# Side-chain swaps in a minibinder against a PadR protein

The target was the transcription regulator PadR N-terminal domain-containing protein.

Target sequence: MAQQEALAADLLRGHTDTIVLGVLRGGDRYGFEIFKTIRDATGGAHEIKEATLYATYRRLEKDGLVEAYWGDETQGGRRKYYRITDAGRAVYRSNVATWVATRRVIDSLLNLTETSERGADR

Starting binder sequence: GSPEREELFLNLLDEIRKDGGPDAFLDALAEVKKNPELKKEYKAVLNDNEDLVMQLAADGHPENALFYYYVNGTLSKKDKEAIEKIKKARAQ

The two are predicted to dock like this:
Amino acid sequence: MAQQEALAADLLRGHTDTIVLGVLRGGDRYGFEIFKTIRDATGGAHEIKEATLYATYRRLEKDGLVEAYWGDETQGGRRKYYRITDAGRAVYRSNVATWVATRRVIDSLLNLTETSERGADR
Amino acid sequence: GSPEREELFLNLLDEIRKDGGPDAFLDALAEVKKNPELKKEYKAVLNDNEDLVMQLAADGHPENALFYYYVNGTLSKKDKEAIEKIKKARAQ
């Protein structure tokens, strides 16, 4: 069953910006769409709070990593859409590279405490 | 502002927008009606973050804007009617 299907908040907290940028690489979206995409991807497990994501969108826009425009009067009710910028794409790639490097370091340190693992890969 | 005030703001908005819908919203209104200090505190954090309040409201959470207008004393006639509809829905 769901042994810790809820993701630890600490593991997600450092990655909120990268996660949002990742969603927007797939197309322009308004705030609730981004939230729903993230929630669906985690299967409804421990999730980033919706209001926290909206504060993230504001920060990313202020930092120039996304840009915003208003939906036309066909009425998503004047919903604010976000589009990732070239700067946002560059930050996304840098952050993913940093995560991969960090994951490798942690894996190495954990494997170092489980020294028999190398000897067992016959 | 401060991390503590930002957290209070985010928790308030999440609480009144949760799947609890009209119940959570109406409970928050009742609390601030009874407690002027709480109303003042909520008013301050919502005013500091009006842009997010209005964006969330436009994204399908009108209760956030109604609560904002209530604590600021700026409810329109239409807003008051919307609150009455929410009250009627809860009474079911």

All structures and outcomes here were computed, and none was measured.

## 1. L56→M

The first design swapped L56→M in helix 3 of the starting binder, which had no reliable pose from which to read contacts. Predicted engagement of the target intensified greatly. M56 lay against target E50, A51 and Y54, where its flexible, unbranched chain probably fitted better than leucine. This became the working design.

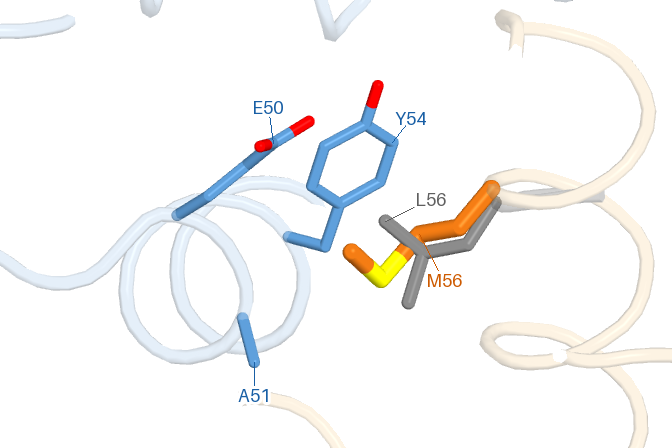
L56→M beside target E50, A51 and Y54, with the old side chain gray, the new one orange and target residues blue. Only one of the repeated predictions is pictured each time, with dashes for its possible hydrogen bonds; a bond that most other predictions lack is treated as absent in the text.

## 2. N49→W and D51→E

In binder helix 3, N49 hydrogen-bonded to target R58, and D51 formed a salt bridge with it. Predicted binding after N49→W and D51→E was far weaker. The binder could not be placed reliably. Tryptophan's bulk or glutamate's extra length may have disturbed the arrangement around the arginine.

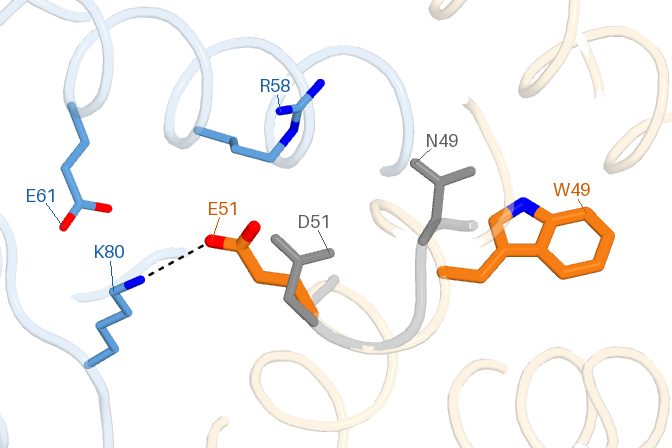
N49→W and D51→E near target R58, E61 and K80.

## 3. R17→H and D59→H

Binder R17, in helix 1, paired with target E50. Binder D59, in helix 3, touched target Y30 and hydrogen-bonded to target Y54 and the F32 backbone. As a result of R17→H and D59→H, modelled affinity decreased sharply. No dependable pose emerged. Histidine, usually neutral, may have been a poor substitute for either charged residue.

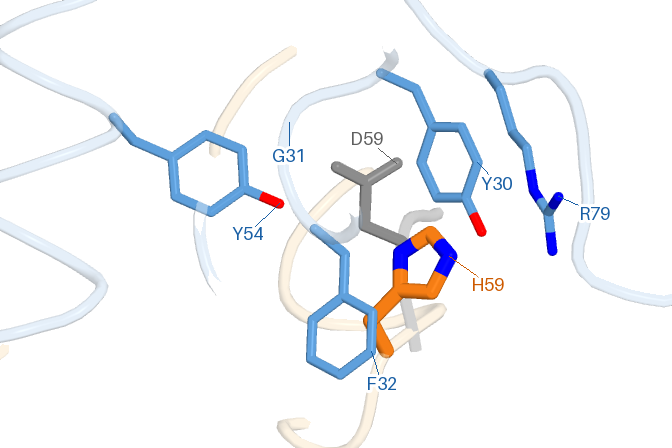
D59→H near target Y30, F32 and Y54.

## 4. Q55→R

Binder Q55, in helix 3, rested on target Y54 and K80 and hydrogen-bonded to target Y82. With Q55→R, binding was expected to be far poorer. The pose became uncertain, perhaps because arginine brought a longer, positive side chain beside the target's lysine.

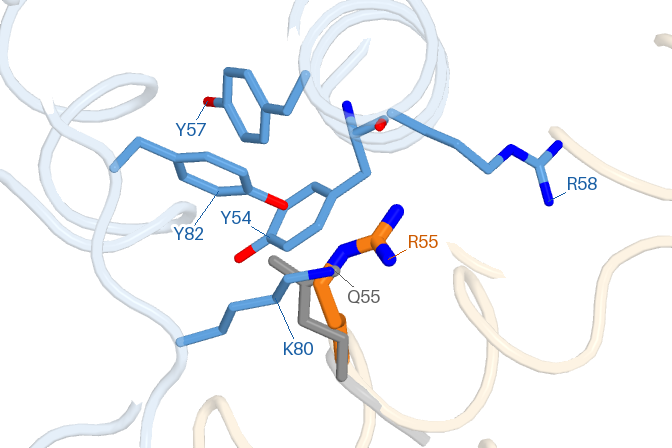
Q55→R, overlaid on the earlier pose, near target Y54, K80 and Y82.

## 5. G1→S and L52→I

Binder G1 made no lasting target contact, while L52, in helix 3, lay against target Y54, A55 and R58. The model suggested that G1→S and L52→I left affinity higher than before. S1 likewise had no steady partner, and I52 kept leucine's neighbours. Isoleucine's branching may have fitted better, though neither swap was tested alone. Both entered the working design.

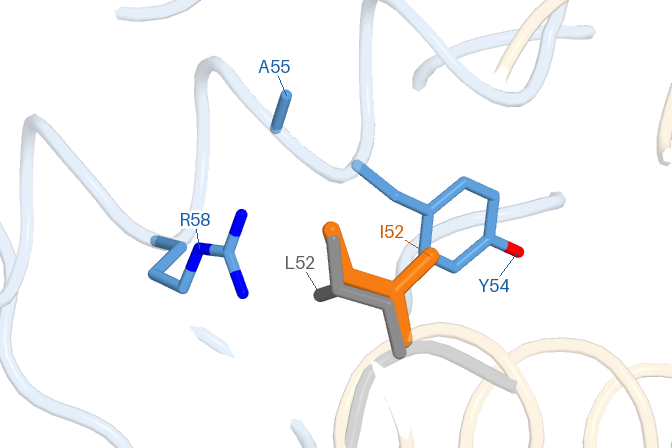
L52→I beside target Y54, A55 and R58.

## 6. D14→Y and D51→Q

Binder D14, in helix 1, touched target K49, and binder D51 paired with target R58. Predicted engagement by the variant carrying D14→Y and D51→Q waned greatly. It had no credible pose. Each swap removed a negative charge beside a positive target residue, so either could have contributed.

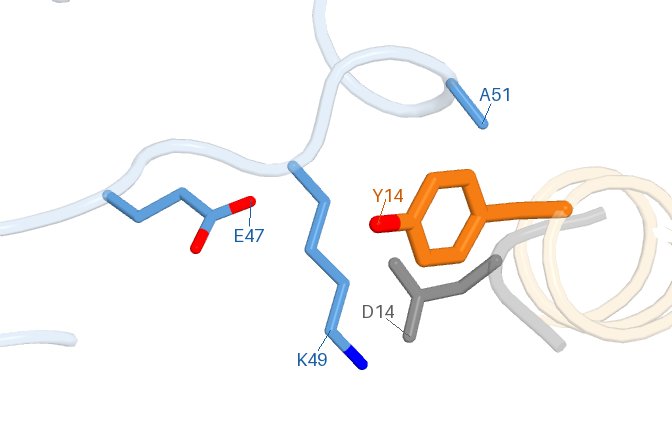
D14→Y near target E47, K49 and A51.

## 7. L10→T

Binder L10, in helix 1, touched target A51. Computed binding after L10→T was stronger. T10 kept that contact and also met target T52, suggesting that a smaller, partly polar side chain suited this spot. The swap joined the working design.

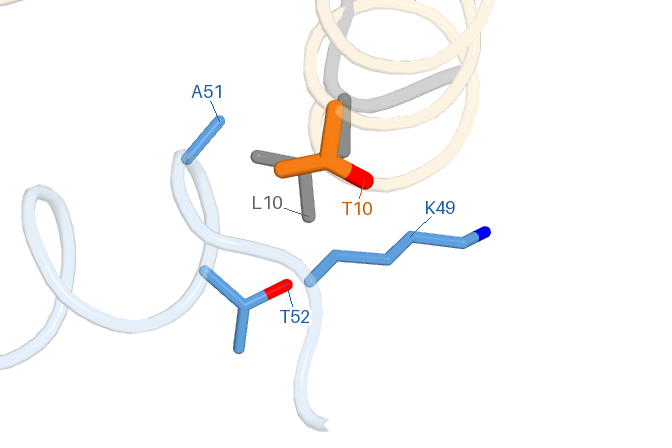
L10→T near target K49, A51 and T52.

## 8. I52→Y

Binder I52 sat against target Y54, A55 and R58. As a result of I52→Y, predicted affinity decreased steeply. The model could not settle on a pose, and the aromatic ring was probably too large for a site that had accepted leucine and isoleucine.

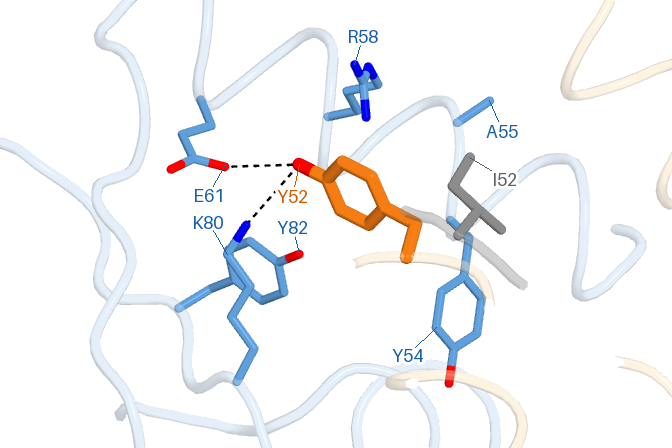
I52→Y near target Y54, A55 and R58.

## 9. A58→E and H61→D

Binder A58, in helix 3, touched target G77, and H61, in the following binder loop, hydrogen-bonded to target E50. With A58→E and H61→D, binding was expected to be much poorer. E58 lay against target R78, while D61 brought a negative charge close to target E50. Repulsion between those acids was a plausible cause, though not an isolated one.

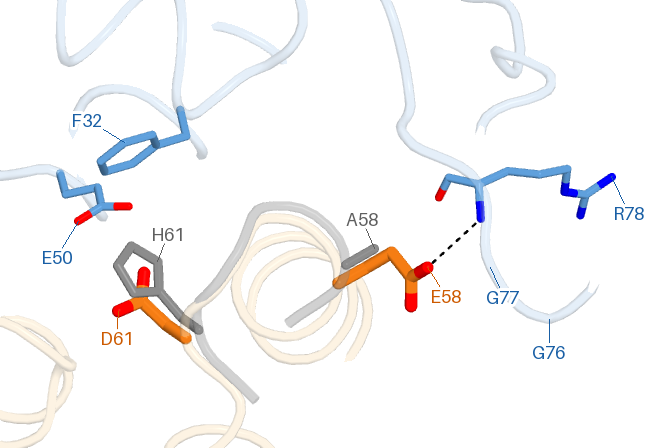
A58→E and H61→D near target E50, G77 and R78.

## 10. A58→D

This design changed only binder A58, the neighbour of target loop residue G77. The model suggested that A58→D left affinity about where it was. D58 only grazed target G76, G77 and R78, and binder D59 lost its hydrogen bond to the target F32 backbone. An acid seemed tolerable here, casting more suspicion on H61→D in design 9. The swap was not kept.

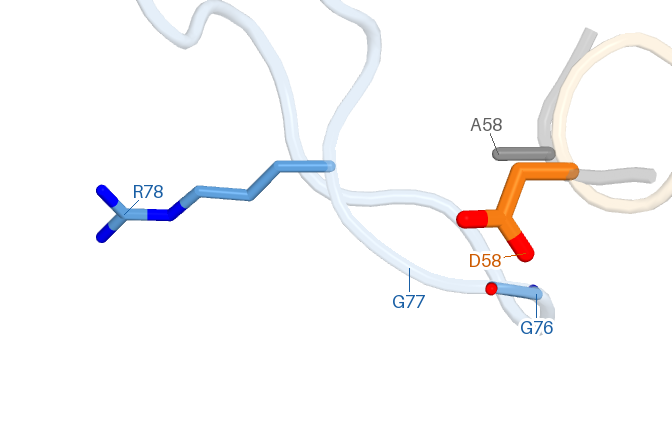
A58→D beside target G76, G77 and R78.

## 11. N49→E

Binder N49 hydrogen-bonded to target R58. Predicted engagement by the N49→E variant waned. Yet E49 formed a salt bridge with that arginine, and binder D59 gained a hydrogen bond to the target G31 backbone. These apparently favourable contacts did not explain the result.

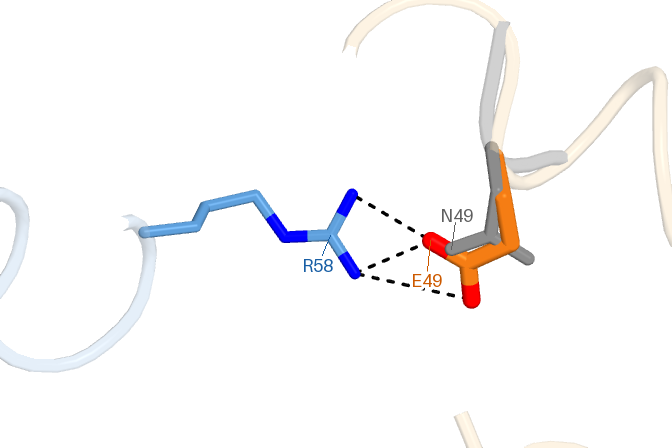
N49→E beside target R58.

## 12. R17→H

Binder R17 formed a salt bridge with target E50. Modelled binding after R17→H was about the same. H17 hardly reached the glutamate, so the bridge seemed dispensable. This pointed toward D59→H as the problem in design 3, although the working design had since changed. R17 was retained.

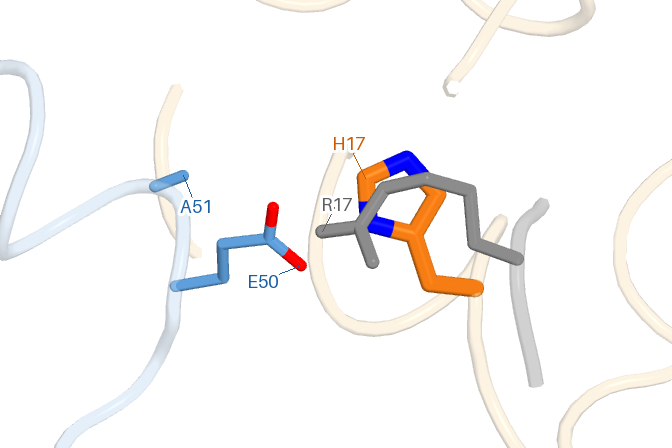
R17→H near target E50 and A51.

## 13. R17→K and Q55→M

Binder R17 paired with target E50, while binder Q55 touched target Y54 and K80 and hydrogen-bonded to target Y82. As a result of R17→K and Q55→M, predicted affinity decreased. K17 kept the salt bridge and M55 the packing, but the bond to target Y82 vanished, as did binder D59's bond to the target F32 backbone. Design 10 had tolerated the latter loss, making the missing tyrosine bond the likelier cause.

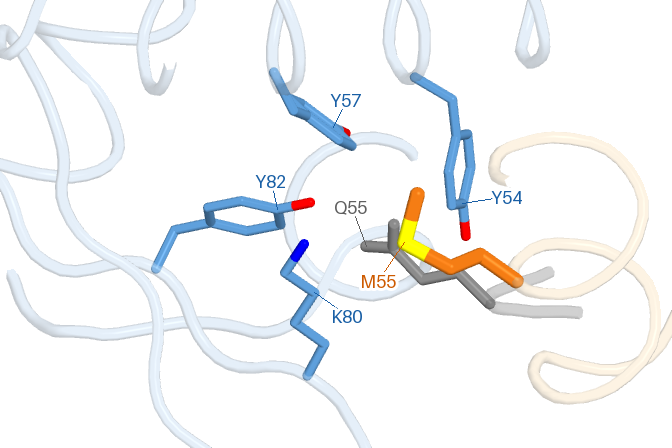
Q55→M near target Y54, K80 and Y82.

## 14. M56→K and D59→I

Binder M56 rested on target E50, A51 and Y54. Binder D59 sat among target Y30, F32 and Y54, hydrogen-bonding to the last and to the F32 backbone. With M56→K and D59→I, binding was expected to be far poorer. No trustworthy pose remained. Lysine may have put charge into a packing site, and isoleucine's side chain could not form hydrogen bonds.

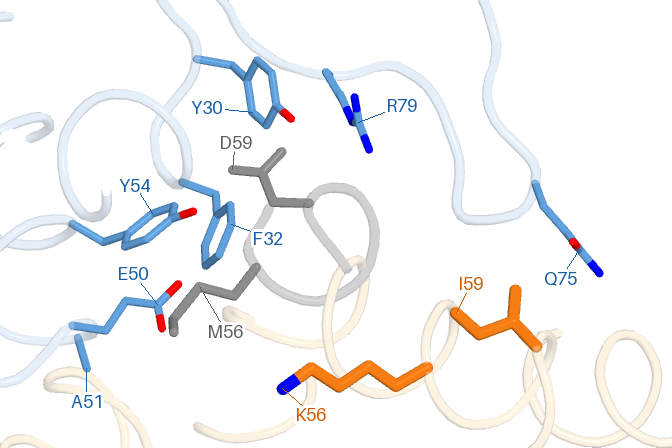
M56→K and D59→I, overlaid on the earlier pose, near target Y30, F32, E50 and Y54.

## 15. D51→H and D59→Q

Binder D51 paired with target R58, and binder D59 hydrogen-bonded to target Y54 and the F32 backbone. The model suggested that D51→H and D59→Q left affinity far lower than before. The binder's placement was unresolved. Either site may have needed a short, charged side chain, with polarity alone being insufficient.

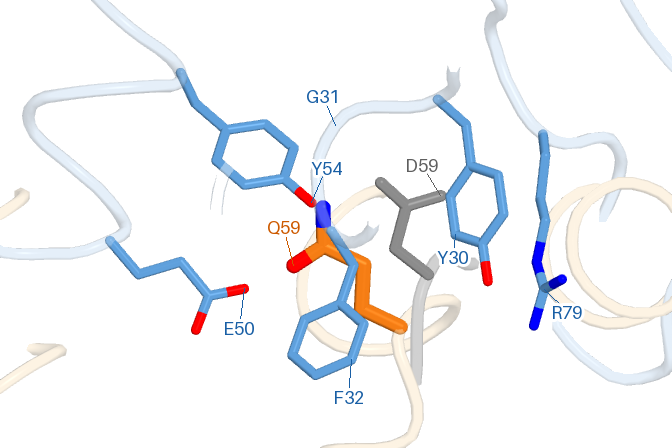
D59→Q, overlaid on the earlier pose, near target Y30, F32 and Y54.

## 16. A58→R

Binder A58 touched target G77. Predicted engagement by the A58→R variant persisted essentially unchanged. The new arginine met target W70 and G77 and hydrogen-bonded to the target R78 backbone, while binder D59 lost its bond to the target F32 backbone. Gains and losses may have cancelled, and alanine stayed.

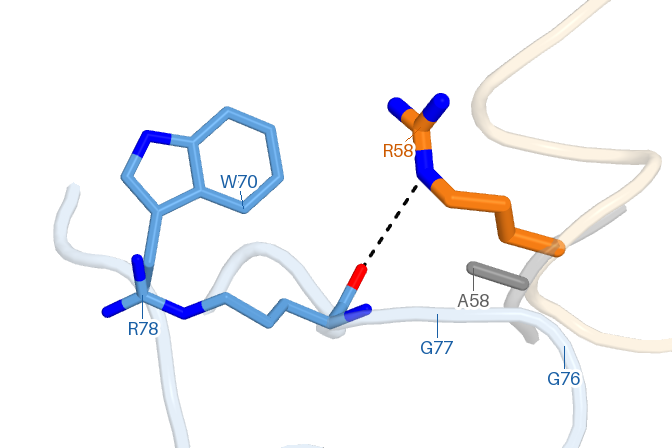
A58→R near target W70, G77 and R78.

## 17. M56→L

This swap restored leucine where binder M56 lay against target E50, A51 and Y54. Computed binding after M56→L was far weaker. L56 still touched target E50 and Y54 but no longer A51. Together with design 1, this suggested that methionine's reach let it fill the site.

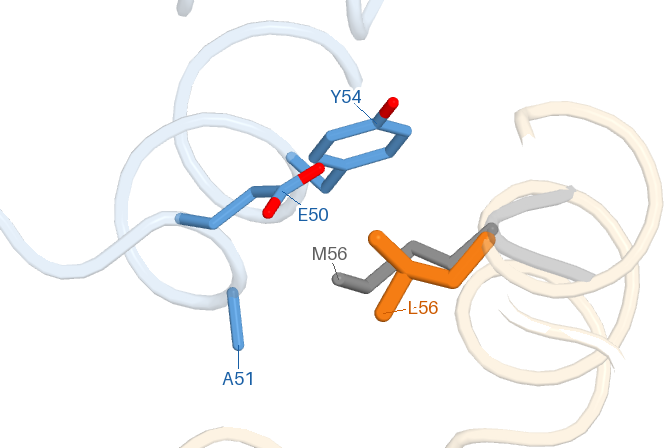
M56→L beside target E50, A51 and Y54.

## 18. Q55→E

Binder Q55 touched target Y54 and K80 and hydrogen-bonded to target Y82. Following Q55→E, predicted affinity roughly held. E55 preserved those contacts and also leaned on target Y82. Glutamate shares glutamine's shape and ability to accept hydrogen bonds, which probably set it apart from arginine and methionine. Q55 was retained.

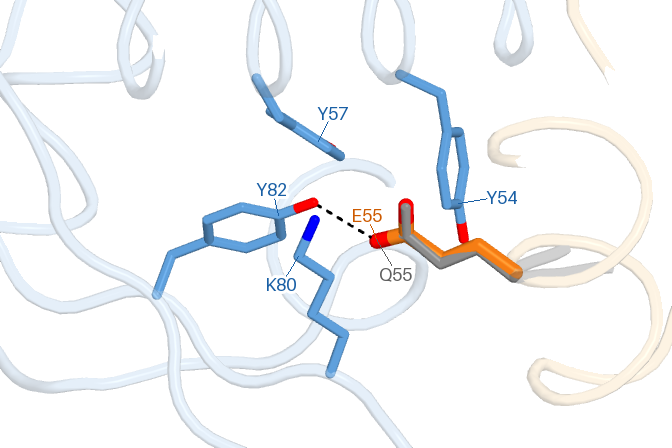
Q55→E near target Y54, K80 and Y82.

## 19. H61→Y

Binder H61 lay against target E50 and hydrogen-bonded to it. With H61→Y, binding was expected to be comparable. Y61 kept both interactions and also touched target F32. Either ring apparently served as a hydrogen-bond donor, and histidine stayed.

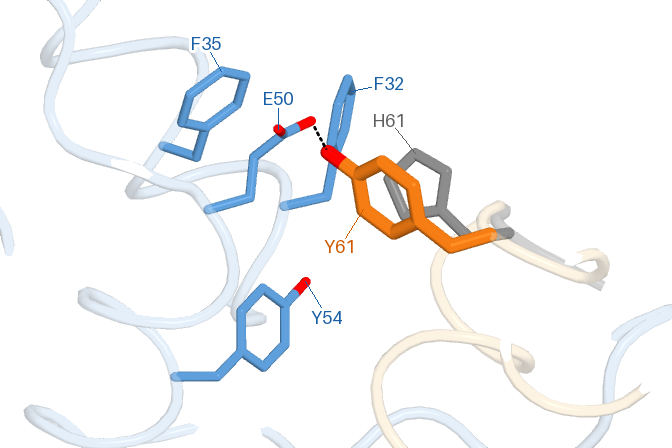
H61→Y near target F32, F35, E50 and Y54.

## What the predictions favoured

The best design overall was design 7, which carried G1→S, L10→T, L52→I and L56→M. It had a confidently modelled interface and was predicted to bind far better than the start.

Final binder sequence: SSPEREELFTNLLDEIRKDGGPDAFLDALAEVKKNPELKKEYKAVLNDNEDIVMQMAADGHPENALFYYYVNGTLSKKDKEAIEKIKKARAQ

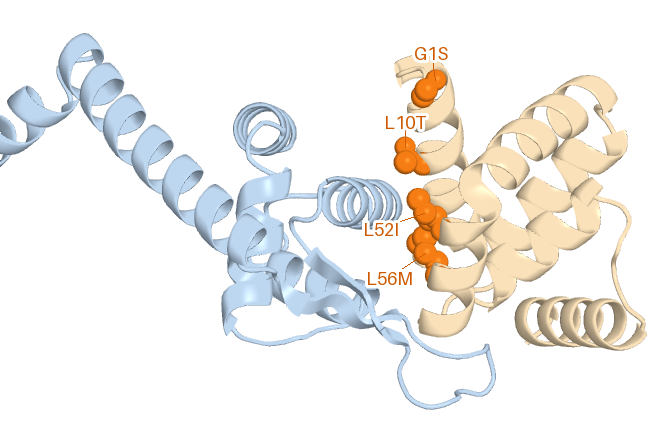
The final complex, with the target pale blue, the binder pale orange and side chains that differ from the start as orange spheres.

Binder helix 3 carried most of the interface, gathered around target Y54. The predictions favoured methionine at binder position 56, a medium-sized aliphatic residue such as isoleucine at 52, and glutamine or glutamate at 55 to bond with target Y82. In binder helix 1, they preferred threonine to leucine at 10.

Around this centre, they favoured keeping binder N49 and D51 opposite target R58, binder D14 beside target K49, and binder D59 against target Y30, F32 and Y54. The case for those aspartates was less direct, since none was swapped alone. Histidine or tyrosine at binder position 61 suited target E50, while binder positions 17 and 58 tolerated some variety.

The predictions argued against leucine at binder position 56, tyrosine at 52, arginine at 55, glutamate at 49 and, probably, an acid at 61 facing target E50.